How does a small protein grip a surface where exposed strand backbone, greasy side chains and charged groups lie side by side? This site on a bacterial acyl-CoA thioesterase poses that problem, since a partner must cover nonpolar atoms while replacing the hydrogen bonds that polar ones make with water.

The target's sequence is: MGKTFKTELQVRSYELDFYGHVNNAIYLNYLEYARGNYLEQVGFSFKGLIKQDVYLLVARVEMDYKAPAHMSDWLEIEGFIEKFGTKSLVFRQIIRNRTSAELVLDARSTLVFVNGKRKTIPIPDNFKEKFL

The starting design, a 76-residue minibinder, is: GEELRELVLTARFPDGDSVVVVVDVVSPAEEERARAANAEAHRGARDPQEFMRRFSALVPGPPRVVFRIGPYSDVD

Predicted structure:
Amino acid sequence: MGKTFKTELQVRSYELDFYGHVNNAIYLNYLEYARGNYLEQVGFSFKGLIKQDVYLLVARVEMDYKAPAHMSDWLEIEGFIEKFGTKSLVFRQIIRNRTSAELVLDARSTLVFVNGKRKTIPIPDNFKEKFL
Amino acid sequence: GEELRELVLTARFPDGDSVVVVVDVVSPAEEERARAANAEAHRGARDPQEFMRRFSALVPGPPRVVFRIGPYSDVD
């Protein structure tokens, strides 16, 4: 298990369902936003990877929804790389509500490395080093 | 008392994407409602995210959801 990262966001009105809860599908966007910030914190960017013909695609997301979140709640998204495969990795991401003090979501996202022809490639060595 | 059971529901999409929803049910009536919601949400959705939006509106509660995106979900 490598470094642990955090990012925060405030729930916006257009993210809510009819009952005033964050729609469960919106959490995919929160997880992606957090992973992007995560990569930037270790000096990677999607733009830099693309210049090397390296693409990081989401292959699988598993989400356990624990509690709803509401308009204007502040969410903290804590994450780390739980597992390195040969061509893939698993982010574990946990969302806590800083306003209500509740656990909101426990998620695992499997990302895969591919080239511009969508063929899987091994994790670049310099990528792995940045997360150790 | 009723016994808690896990119901596994799958929705597949043309580009190889899929959603698997695991819902706890305690009665045949709850199972029937969950299966109907899965079918309805699938008919109305073009992709996994839209499916989950619709399913969540029909079956509120804290499900376990697995999204599989493209042919890469089995990569090591």

All structures and binding outcomes here are computer predictions, not measurements. Each mutant is built on the running best, initially the starting design, and only improvements are carried forward.

Binder Phe67, in the third strand, pairs its backbone with target Val61 and rests against target Leu28, Val61 and Met63. What does Phe67→His do to the interaction? It is predicted to loosen it. No reliable bound arrangement emerges, perhaps because a polar ring is costly to bury among these nonpolar groups.

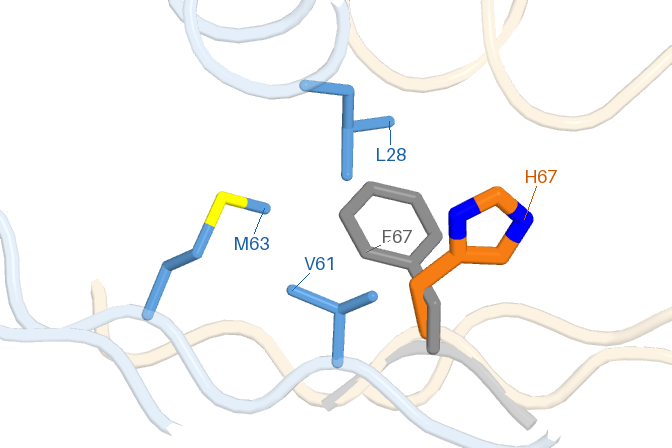
Phe67→His, with the old side chain gray, the new one orange, and target Leu28, Val61 and Met63 blue. In every panel, a dashed line is a polar contact in that particular model; the text goes by what most predictions agree on, which may be fewer bonds.

Ser73, in a binder loop, only grazes target Ala59. Were the binder to carry Ser73→Phe, how would it fare? Likely worse than the running best. The mutant cannot be placed with confidence, and the loop may lack room for so large a ring.

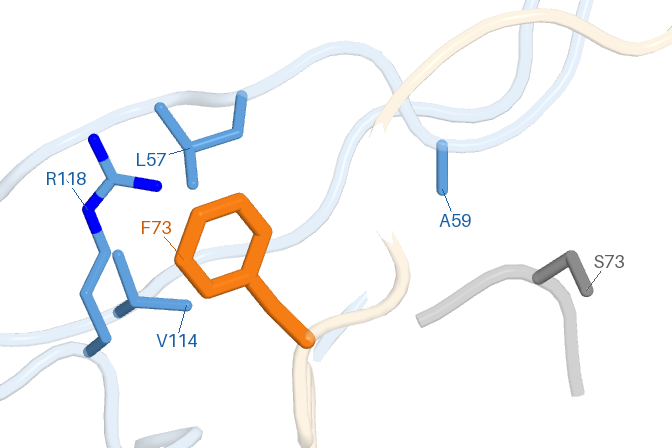
Ser73→Phe, overlaid on the earlier pose, with target Leu57, Ala59, Val114 and Arg118.

Ile69, in the binder's third strand, touches target Val58 and Ala59 and pairs with the latter's backbone. Would Ile69→Ala give a stronger or weaker binder? Neither; predicted binding is comparable. Alanine keeps the backbone bond and the Ala59 contact while contacts elsewhere shift, suggesting that isoleucine's extra bulk contributes little overall.

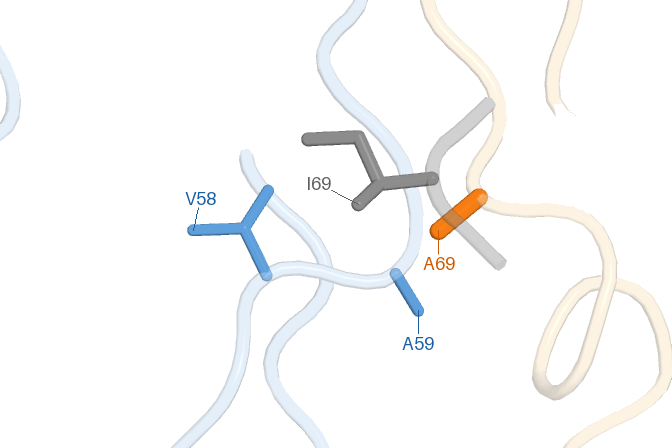
Ile69→Ala beside target Val58 and Ala59.

From the binder's second helix, Gln49 hydrogen-bonds to the backbone of target Ala25 and leans on target Leu28. Is binding preserved, improved or reduced following Gln49→Ser? The prediction is reduced binding, with no dependable pose. Serine is probably too short to make the same contacts.

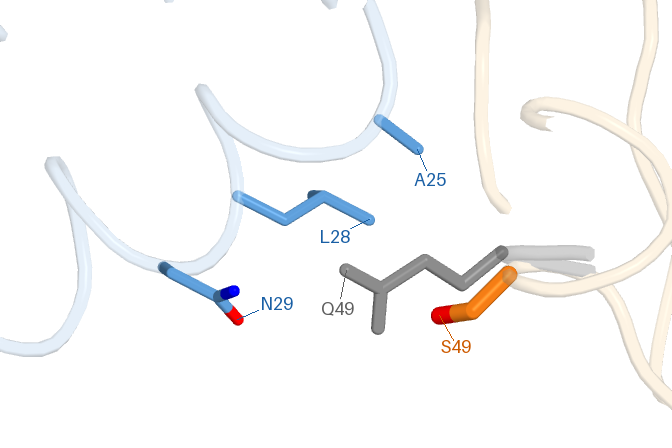
Gln49→Ser near target Ala25, Leu28 and Asn29.

The binder's loop residue Tyr72 nestles among target Leu57, Val112, Val114 and Thr120 and hydrogen-bonds to the backbone of target Arg118. Is Tyr72→Glu a gain, a loss or a wash? A predicted loss. The complex becomes uncertain, plausibly because a charge replaces a broad ring in a mostly hydrophobic patch.

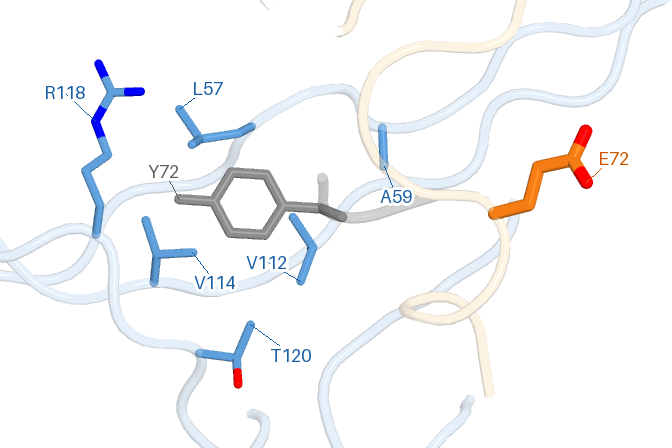
Tyr72→Glu, overlaid on the earlier pose, with target Leu57, Val112, Val114, Arg118 and Thr120.

Binder Gln49 meets target Ala25 and Leu28, while binder Val65, in the third strand, pairs with target Met63 and touches target Tyr65. What do Gln49→Glu and Val65→Ile together do to the interaction? They weaken it in the model, leaving no clear placement. Either the new charge or the added bulk could be responsible.

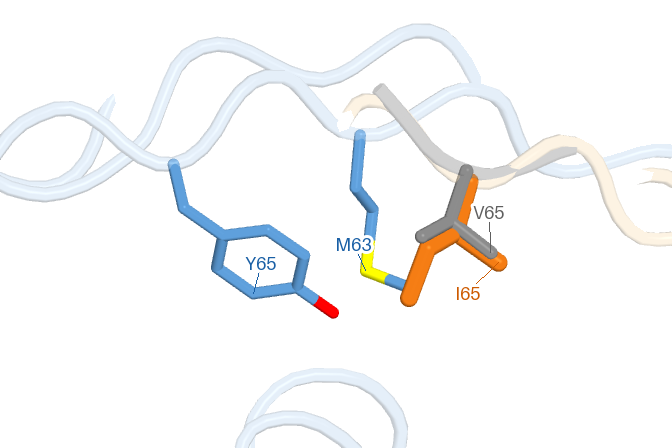
Val65→Ile beside target Met63 and Tyr65.

Return to binder Phe67, whose ring lies by target Leu28, Val61 and Met63. How would a binder carrying Phe67→Ala fare? It is predicted to be on par with the running best. The backbone bond to Val61 survives, and binder Met52 now reaches Leu28. The ring thus seems dispensable, and histidine's trouble was more likely its polarity than lost packing.

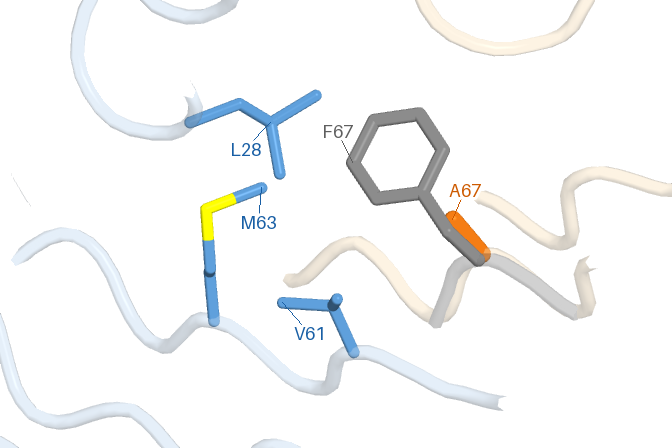
Phe67→Ala with target Leu28, Val61 and Met63.

Binder Ile69 still sits against target Val58 and Ala59. If Ile69→Leu were made, would you call the result stronger or weaker? Much stronger, by prediction, and it becomes the running best. Leucine keeps the backbone bond and packing at Ala59, while binder Ser56 gains a hydrogen bond to the backbone of target Asn24 and binder Asp76 gains one to target Ser88. Moving the side chain's branch outward may let the whole binder seat better, though local contacts do not explain so large a gain.

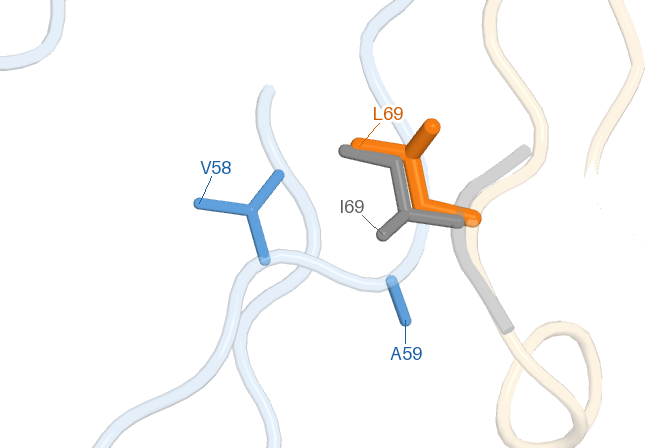
Ile69→Leu beside target Val58 and Ala59.

Ser56, in the binder's second helix, bonds to target Asn24; binder Phe67 covers target Leu28, Val61 and Met63; and binder Arg68 lies near the like charge of target Arg60. Do Ser56→Ala, Phe67→Arg and Arg68→Trp preserve, improve or reduce binding? They sharply reduce predicted binding, and no trustworthy pose remains. Arginine in the nonpolar patch is one suspect, but the three effects cannot be separated.

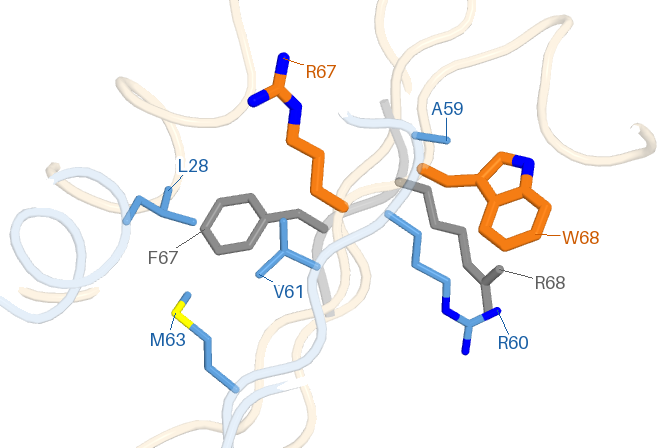
Phe67→Arg and Arg68→Trp with target Leu28, Ala59, Arg60, Val61 and Met63.

In the binder's loops, Leu4 makes no lasting target contact, while Pro63 touches target Tyr65 and pairs with its backbone. Leu4→Arg with Pro63→Asp: gain, loss or wash? A computed gain, and both are carried forward. Asp63 retains the backbone bond. Binder Asp17 and Arg64 form salt bridges with target Arg118 and Glu62, respectively, and binder Ser56 reaches target Ala25, although binder Gln49 loses its contacts. The interface appears to resettle, with neither mutation earning sole credit.

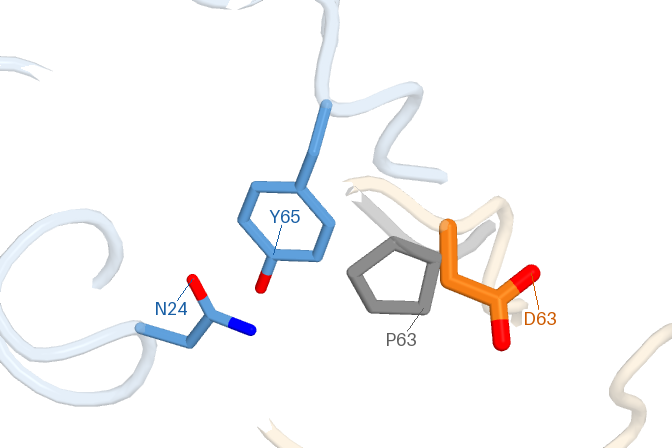
Pro63→Asp near target Asn24 and Tyr65.

Binder Pro62, in a loop, brushes target Tyr65, binder Arg68 lies against target Arg60, and binder Leu69 pairs with target Ala59. What happens to the interaction with Pro62→Glu, Arg68→Glu and Leu69→Glu? It is expected to loosen. Glu68 does form a salt bridge with Arg60, Glu62 bonds to target Asn24, and Glu69 stays paired. Yet binder Asp17 loses its bridge and binder Ser56 its packing. Giving up leucine may cost more than the new polar contacts repay.

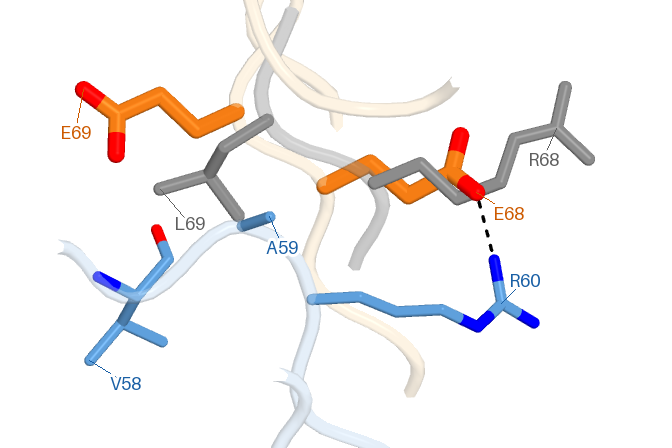
Leu69→Glu and Arg68→Glu beside target Val58, Ala59 and Arg60.

Arg53, in the binder's second helix, touches target Leu28, hydrogen-bonds to target Asn29 and forms a salt bridge with target Glu32. Binder Phe51 nearby and Leu7 in the first strand have no regular target partner. How would Leu7→Val, Phe51→Tyr and Arg53→Tyr fare together? Better, the model predicts, and all three join the running best. Only Tyr53 engages the target, lying across Leu28 and Asn29 and hydrogen-bonding to Glu32. A ring with a polar tip plausibly suits this mixed surface, though the other mutations may help indirectly.

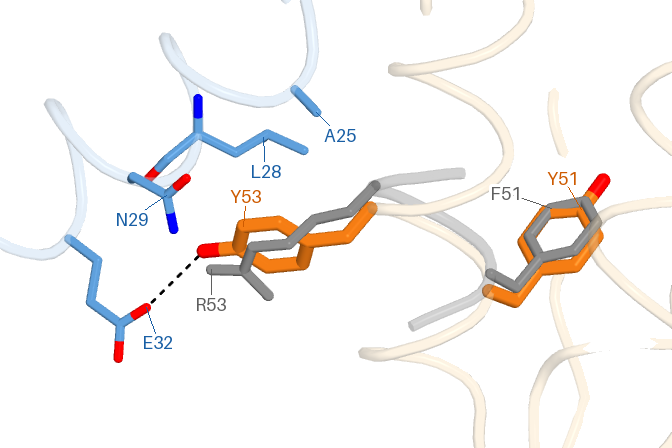
Arg53→Tyr and Phe51→Tyr with target Ala25, Leu28, Asn29 and Glu32.

The binder's Val22 (second strand), Val26 (a loop) and Gly44 (first helix) all lack persistent target contacts. Would Val22→Thr, Val26→Pro and Gly44→Glu make it stronger or weaker? Far weaker in the prediction, with no convincing complex. Interface contacts cannot explain this; the binder's own fold may be disturbed.

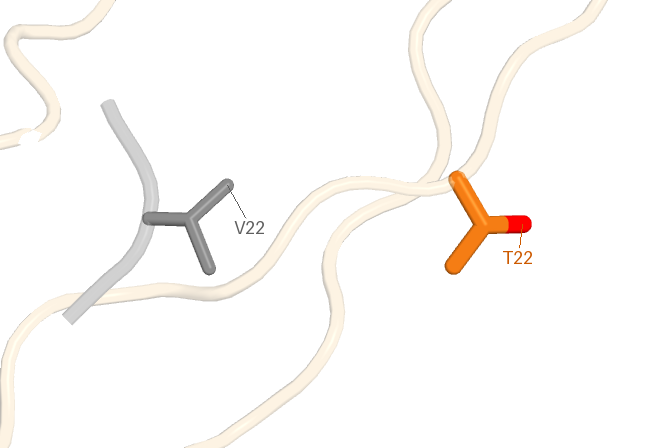
Val22→Thr, overlaid on the earlier pose, with no target residue close enough to draw.

His42, in the binder's first helix, likewise has no settled target contact. Is binding preserved, improved or reduced after His42→Glu? Predicted binding is preserved. Glutamate also stays out of the interface, and a new bond from the backbone of binder Ala57 to target Asn23 brings no evident advantage.

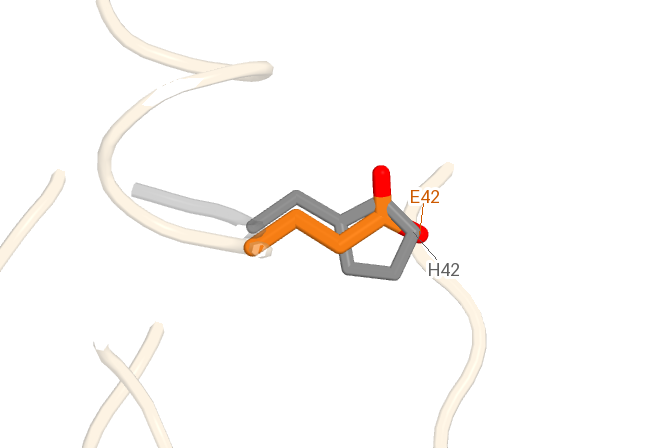
His42→Glu, with no target residue close enough to draw.

In the binder's third strand, Arg64 forms salt bridges with target Glu62 and Asp64, and Val65 touches target Met63 and Tyr65. The binder's terminal Asp76 lies along target Gly85 to Ser88, held by hydrogen bonds. Are Arg64→Leu, Val65→Ile and Asp76→Glu a gain, a loss or a wash? A modelled loss. Leu64 cannot form the bridges, Ile65 stays paired but stops packing against Met63, and Glu76 bonds only through its backbone. Any of these changes could contribute.

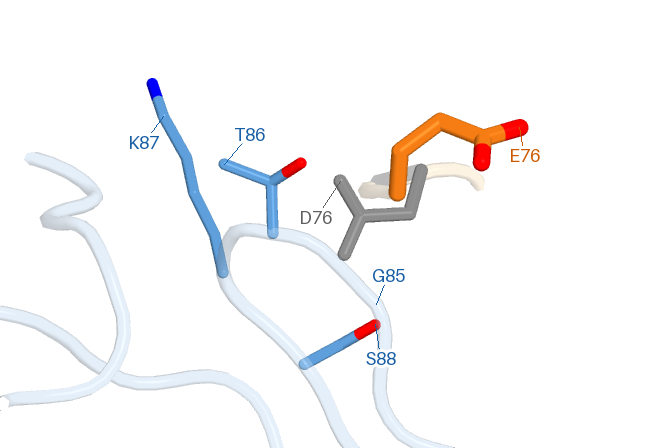
Asp76→Glu beside target Gly85, Thr86, Lys87 and Ser88.

Binder Ser56 now tucks against target Asn24 and Ala25. What does Ser56→Tyr do to the interaction? It is predicted to loosen it greatly. Tyrosine touches the same residues, while binder Phe67 loses contact with target Met63. The contacts alone hardly explain the size of the drop, but a bulky ring may strain this close approach between helices.

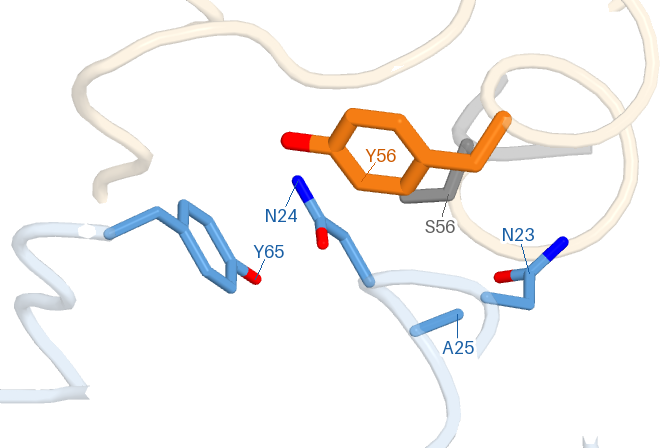
Ser56→Tyr, with the old binder overlaid on the new pose, near target Asn23, Asn24, Ala25 and Tyr65.

In the running best, binder Asp17 (second strand) no longer holds a stable target contact, and Asn38 (first helix) and Gly70 (third strand) have none either. How would Asp17→Ser, Asn38→His and Gly70→Ser fare? They are expected to bind about as well as before. None of the new residues engages the target consistently, which probably explains the tolerance.

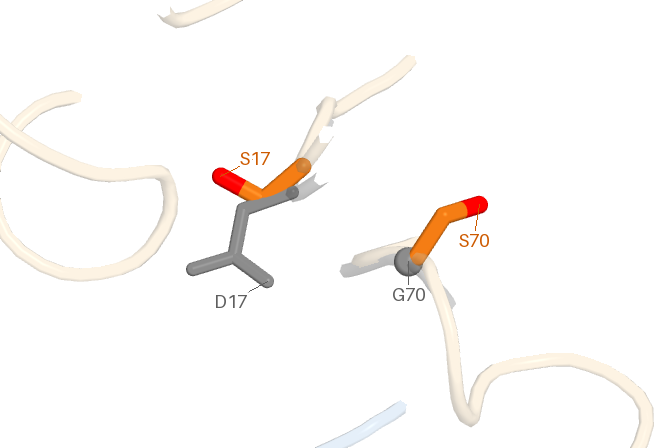
Asp17→Ser and Gly70→Ser, with no target residue close enough to draw.

The best design overall carries Leu4→Arg, Leu7→Val, Phe51→Tyr, Arg53→Tyr, Pro63→Asp and Ile69→Leu. Its interface is confidently modelled, and it is predicted to bind far better than the start.

Its sequence is: GEERREVVLTARFPDGDSVVVVVDVVSPAEEERARAANAEAHRGARDPQEYMYRFSALVPGPDRVVFRLGPYSDVD

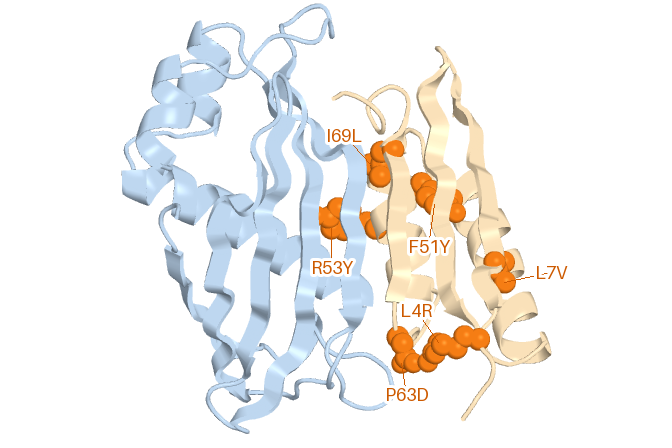
The final complex, with the target pale blue, the binder pale orange and the side chains that differ from the start as orange spheres.

What, then, does this target want? The predictions favor a binder strand whose positions 63, 65, 67 and 69 pair with the backbone of target Tyr65, Met63, Val61 and Ala59. Leucine is the best residue tried at binder position 69, while 67 accepts nonpolar phenylalanine or alanine. Beyond the strand, the favored binder sets aromatic Tyr72 into the patch around target Val112 and Val114. Its second helix offers nonpolar Met52 and small Ser56 to the target's helix. Tyrosine at binder position 53, arginine at 64 and aspartate at 76 supply well-matched polar contacts, though their support comes from combined mutations.

The predictions disfavor polar or charged replacements at binder position 67, an acid at 72, large rings at 56 or 73, and shortening Gln49 while it contacts the target. They also caution against giving up Leu69 in a mutant that merely adds salt bridges or hydrogen bonds, and against assuming that residues away from the interface can be changed freely.